Substitutions in a minibinder against Ypar15

A tyrosine projecting from a helix marked the binding site on Ypar15, a protein from Gammaproteobacteria, and a 67-residue minibinder was modelled across it. All structures and effects on binding described here were computed by a predictive model, with none measured in a laboratory.

Target sequence, possibly a single domain: MSRVITLLALLLIPSLTNAESACELPEHLCKAQSEYERADKDLNETYQKIIAKIKSGDFDDGLVSRVEITESLRESQRSWLKFKQDNCSAYYKLYSGGTSRNGDLMACQSEMTIERTNFLKATYIELKVIGI

Starting binder: QNDDEDDETFQDSAAVLPPDQAAHMRQLRQQNPGLTSFETQMAHMLTYYMGEDLARAYIRQVRRRKQ

Modelled complex:
């Protein structure tokens, strides 16, 4: 009884909530922000998955300890994060004055995050040799 | 402070920003309880590059999604 009433109450107030149009940014920024948020989630999940693989012993047959692998990965991630911020700041300054520059900044952040995720997956999960 | 450090902190942009920007991110989190690291970084980026009005609009959007 109460659960049915609750569902009907939700249906009766959609016009008051604007539930599906929750983005308050200009539309092109909404899309760019959403893409960047998804990319960030994917990177965090990939990173945590790799940490779990190290802690479970997936790399124990190598000559390098779990601590050394983890610390090197942490350092690479911090260096990459700093590089992403500096790189996208430089990219933003290149397009100063353009009306698309705000969306382009978010796209820079998102694209670098996607590329980082792809590298981490290939290197630590798929164990592909990325030798060029 | 960094024994087996919280691995989520590697995504915290405050750790790699100049001190004034890191302080701004801490202020944003204090003024807006419940923001994630990403949401705080997004609000900071909007303020720093695009203006406070867009940052406030984003924060309103985030708060509605968490309600």

That tyrosine was target Y36, and the binder's third helix lay against it. The first helix touched target L81 and K82, while the fourth ran along the loop carrying target E24. Below, residues belong to the binder unless marked as the target's. Each trial was compared with the parent sequence, the best design up to that point.

Trial 1. D to L at position 7, together with Q to H at position 41, was predicted to be helpful, and both were kept. In the third helix, H41 preserved glutamine's hydrogen bond to target Y36 and added packing against it, as a flat ring readily can. L7 only grazed target N44 and Q48. The ring contact was a plausible source of the gain, but neither substitution was tested alone.

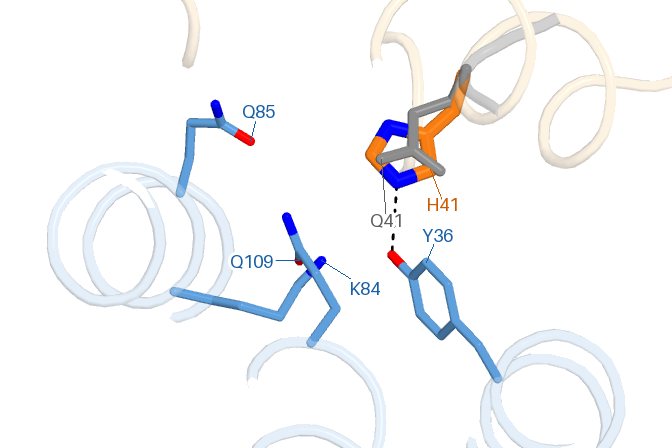
Q to H at position 41 beside target Y36 and Q85, with the old side chain gray, the new one orange and target residues blue. The close-ups each come from a single predicted structure, whose polar contacts are dashed; the text follows the consensus of the predictions, so the two can differ.

Trial 2. T to Y at position 9, L to I at position 46 and A to G at position 55 were expected to enhance affinity. Threonine had made no lasting contact, whereas the larger Y9 reached from the first helix to target N44, Y47 and Q77. I46 settled against target M106, which leucine had only brushed, and G55 stayed clear of the target. All three entered the parent sequence.

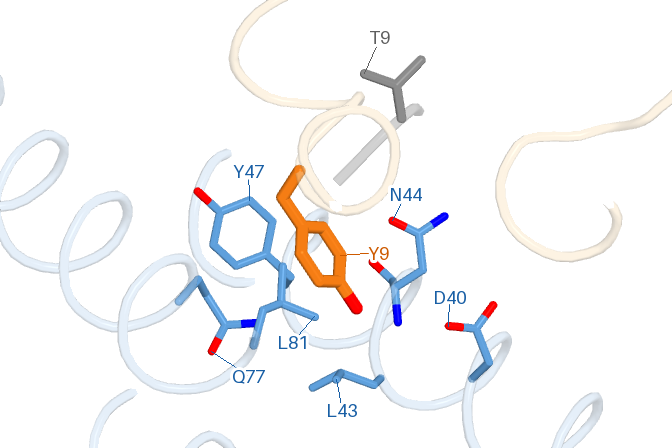
T to Y at position 9 near target N44, Y47 and Q77, with the old binder overlaid on the new pose.

Trial 3. The first helix received E to Q at position 5 and D to E at position 12, a pair predicted to be helpful and carried forward. Q5 rested against target Q48, where glutamate had found no steady partner. E12 turned a marginal contact with target R78 into a salt bridge, probably because its extra methylene brought the charge within reach.

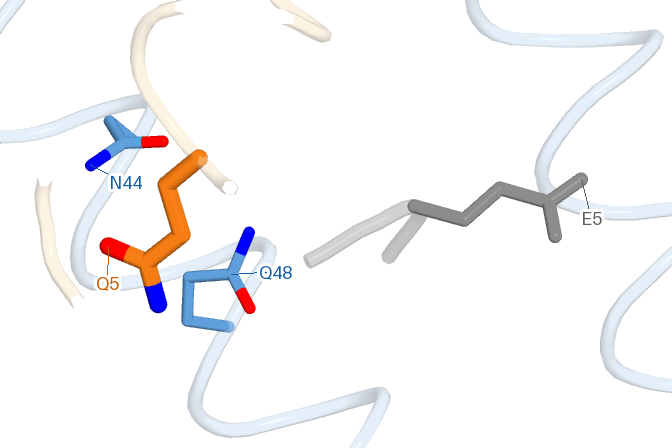
E to Q at position 5 near target N44 and Q48, with the old binder overlaid on the new pose.

Trial 4. With E to R at position 12 and Q to L at position 61, affinity was expected to fall, so the parent sequence stood. R12 still touched target R78, but like charges replaced the salt bridge. In the fourth helix, L61 stayed against target C23 yet could not supply glutamine's hydrogen bonds to target Q33 and the target E24 backbone.

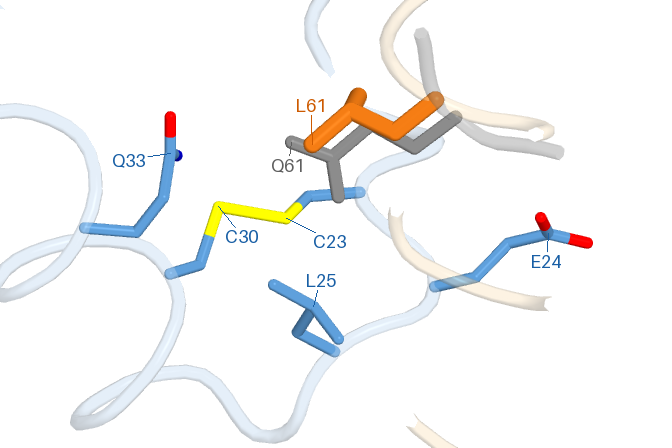
Q to L at position 61 beside target C23, E24 and Q33.

Trial 5. S to A at position 37 and T to L at position 40 were predicted to be helpful and were adopted. Neither third-helix position engaged the target before or after, and Q61 even lost its packing against target E24, so the contacts did not explain the gain. Alanine and leucine favor helices more than serine and threonine do, which may have steadied the binder itself.

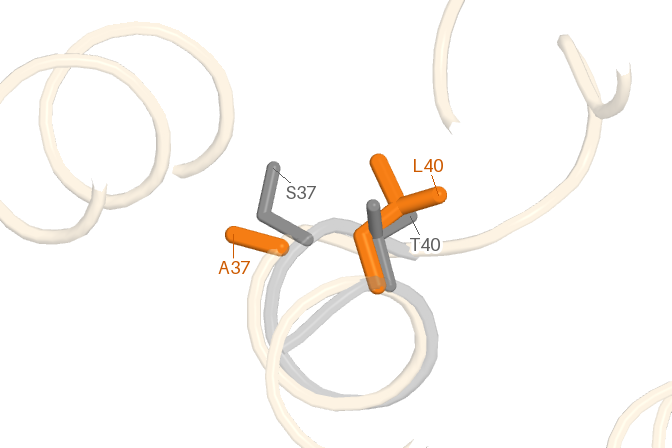
S to A at position 37 and T to L at position 40, with no target residue near enough to draw.

Trial 6. Substituting L to Y at position 17 and R to K at position 64 was expected to reduce affinity, and neither was kept. Loop residue 17 leaned on target Q85 either way. K64 retained the salt bridge to target E24 but lost arginine's packing and backbone hydrogen bond at target A22, suggesting that charge was only part of its role. The first helix also traded contacts, gaining salt bridges while Q5 and Y9 lost hydrogen bonds.

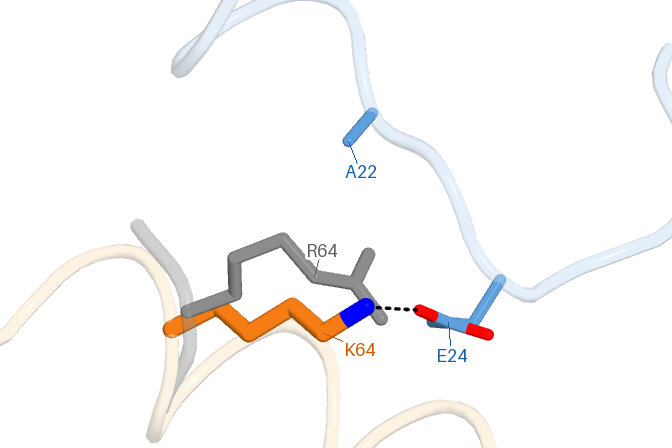
R to K at position 64 beside target A22 and E24.

Trial 7. M to Y at position 45 and R to Y at position 65 were predicted to be harmful and were dropped. Y45 kept methionine's packing against target L105 and Q109 and added a hydrogen bond to the latter, but nearby Y49 lost its own to target S89. Y65 gave up the salt bridge to target E37. The new bond apparently could not offset these losses.

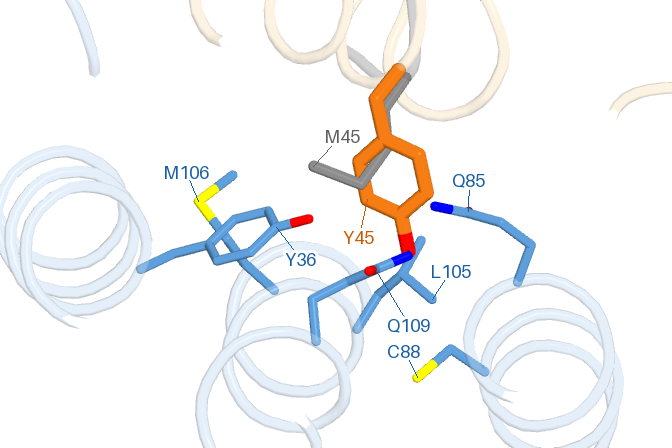
M to Y at position 45 among target Y36, L105 and Q109.

Trial 8. E to G at position 12, paired with I to V at position 46, was expected to reduce affinity and was discarded. Glycine removed the salt bridge to target R78 and may have loosened the first helix, while the shorter V46 scarcely reached target M106. The binder shifted, with Q5 leaving target Q48 and Q11 forming hydrogen bonds to target D40 and K84.

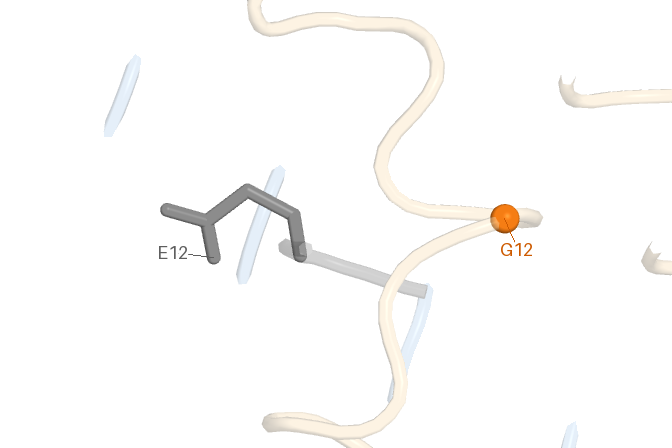
E to G at position 12, with the old binder overlaid on the new pose and no target residue near enough to draw.

Trial 9. Y to N at position 9, F to I at position 38 and A to G at position 57 were together predicted to be harmful, leaving the parent sequence unchanged. Y9 had by then been hydrogen-bonded to target D40, F38 had covered target Y36, E37 and D40, and A57 had touched target E24. None of the smaller replacements held a contact, presumably for lack of reach.

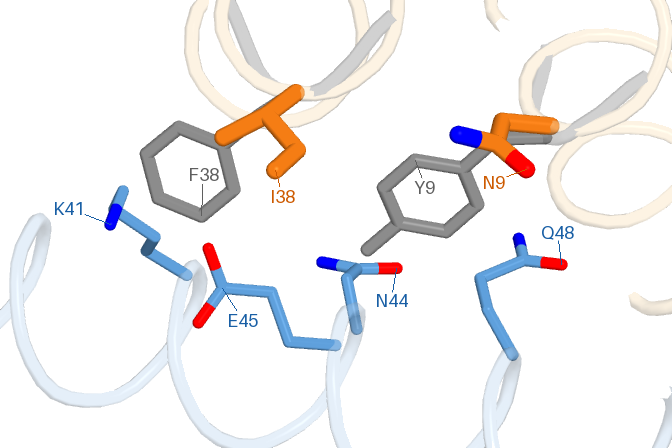
F to I at position 38 and Y to N at position 9 near target K41 and N44, with the old binder overlaid on the new pose.

Trial 10. M to L at position 50 and Y to L at position 58 were expected to reduce affinity sharply and were rejected. L50 stayed on target N102 but exchanged target M106 for target L29 and L105. L58 retained tyrosine's partners, target L25 and Q33. Among other losses, Y49 no longer bonded to target S89. Branched leucine may have fitted less well, though the contacts hardly explained so large a drop.

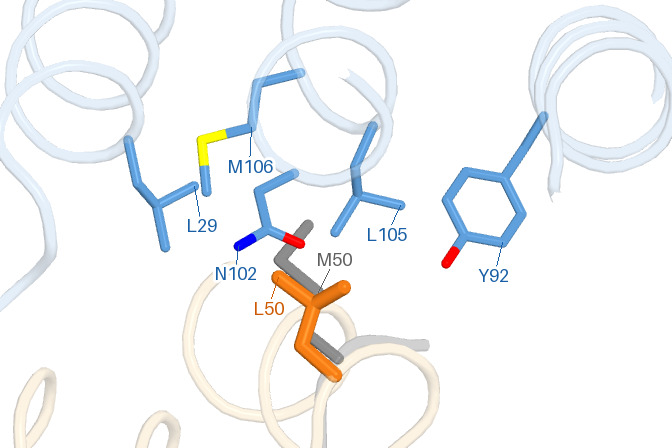
M to L at position 50 among target L29, N102, L105 and M106.

Trial 11. E to Q at position 12 with F to H at position 38 was predicted to be very harmful and was set aside. Neutral Q12 could not form the salt bridge to target R78. H38 hydrogen-bonded to target D40 but left target Y36 and E37, while Y9 lost its hold on target D40. The polar ring seemed to displace an existing bond while sacrificing packing.

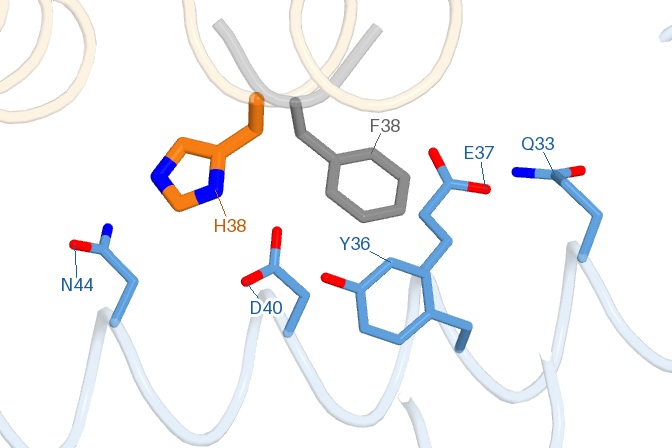
F to H at position 38 near target Y36, E37, D40 and N44.

Trial 12. F to D at position 38, L to K at position 54 and R to V at position 65 were expected to reduce affinity greatly, and none was retained. The binder could not be placed reliably, so its new contacts were unknown. In the parent's pose, D38 would have faced the acidic target E37 and D40, K54 would have brought charge to target P26, and V65 would have lacked the salt bridge to target E37.

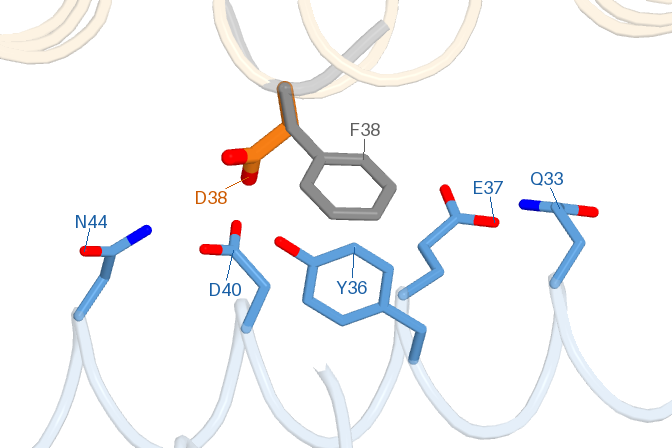
F to D at position 38 near target Y36, E37 and D40, with the variant overlaid on the earlier pose.

Trial 13. M to K at position 50 and R to L at position 64 were predicted to be strongly harmful, so the parent sequence remained. Charged K50 kept target N102 but lost the nonpolar target M106, and neighboring Y49 lost its hydrogen bonds to target S89 and Y92. L64 surrendered both the contact with target A22 and the salt bridge to target E24. Each site had probably received unsuitable chemistry.

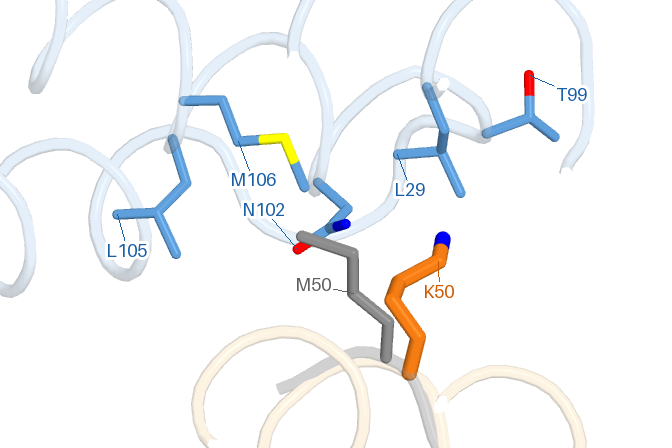
M to K at position 50 near target N102, L105 and M106.

Trial 14. Y to T at position 9 and S to L at position 13 were expected to reduce affinity and went no further. L13 packed against target L81, which serine had only skimmed, but T9 lost target D40. Q5 also loosened on target Q48, and H41 switched from target Y36 to target Q85. Like trial 9, this was consistent with position 9 needing a long side chain.

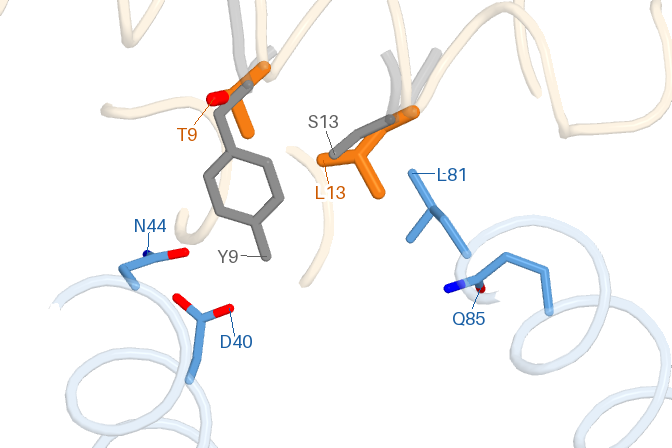
Y to T at position 9 and S to L at position 13 near target D40 and L81.

Trial 15. D to E at position 4 and H to N at position 41 were predicted to be harmless but offered no clear gain, so neither was adopted. Position 4 remained out of contact. N41 lost the hydrogen bond and packing at target Y36 and merely brushed target Q85. Those contacts therefore looked dispensable, a caution against crediting histidine alone in trial 1.

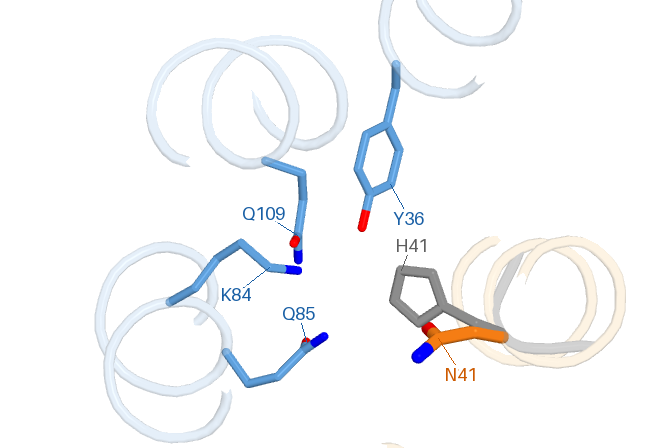
H to N at position 41 near target Y36 and Q85.

Trial 16. A to P at position 15, V to E at position 16 and Q to K at position 61 were expected to reduce affinity severely and were not kept. P15 gained contact with target Q85, but proline tends to disrupt helices. E16 kept target K82 while losing the nonpolar target L81, and K61 lost the hydrogen bond to the target E24 backbone. The binder moved, and Y9 parted from target D40.

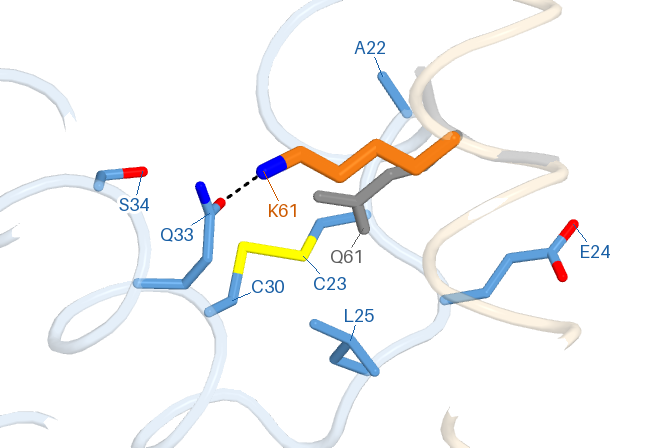
Q to K at position 61 beside target C23, E24 and Q33.

The best design overall emerged from trial 5 and combined the substitutions of trials 1, 2, 3 and 5. Its interface was modelled with confidence, and it was predicted to bind far better than the starting binder.

Final binder: QNDDQDLEYFQESAAVLPPDQAAHMRQLRQQNPGLTAFELHMAHMITYYMGEDLGRAYIRQVRRRKQ

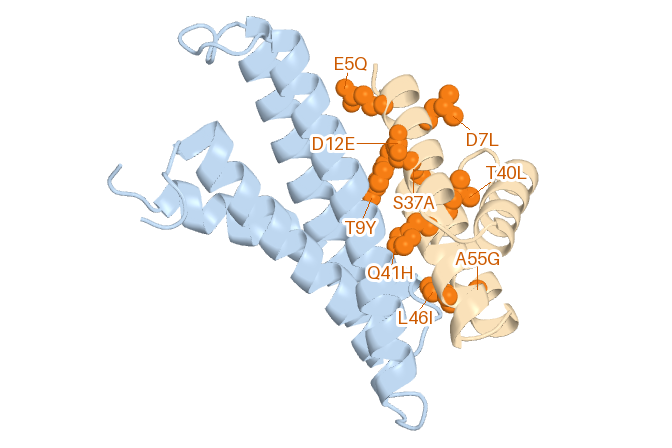
The final complex, with the target pale blue, the binder pale orange and side chains that differ from the start as orange spheres.

The predictions favored a largely nonpolar third helix, with F38 and M42 over target Y36, and M45, I46, Y49 and M50 around target L105 and M106. On the first helix, they favored an amide at position 5 for target Q48, tyrosine at 9 for target D40, a long acidic side chain at 12 for target R78 and a nonpolar one at 16 for target L81. On the fourth, they favored Y58 against target L25, Q61 and R64 bonding to the target loop's backbone, and arginines facing target E24 and E37. Helix-forming residues appeared to suit positions 37 and 40.

Because substitutions always came in groups, these preferences remained inferences. The predictions disfavored designs that shortened Y9, replaced F38 or M50, removed the negative charge of E12, put proline in the first helix or broke the hydrogen bond from Y49 to target S89.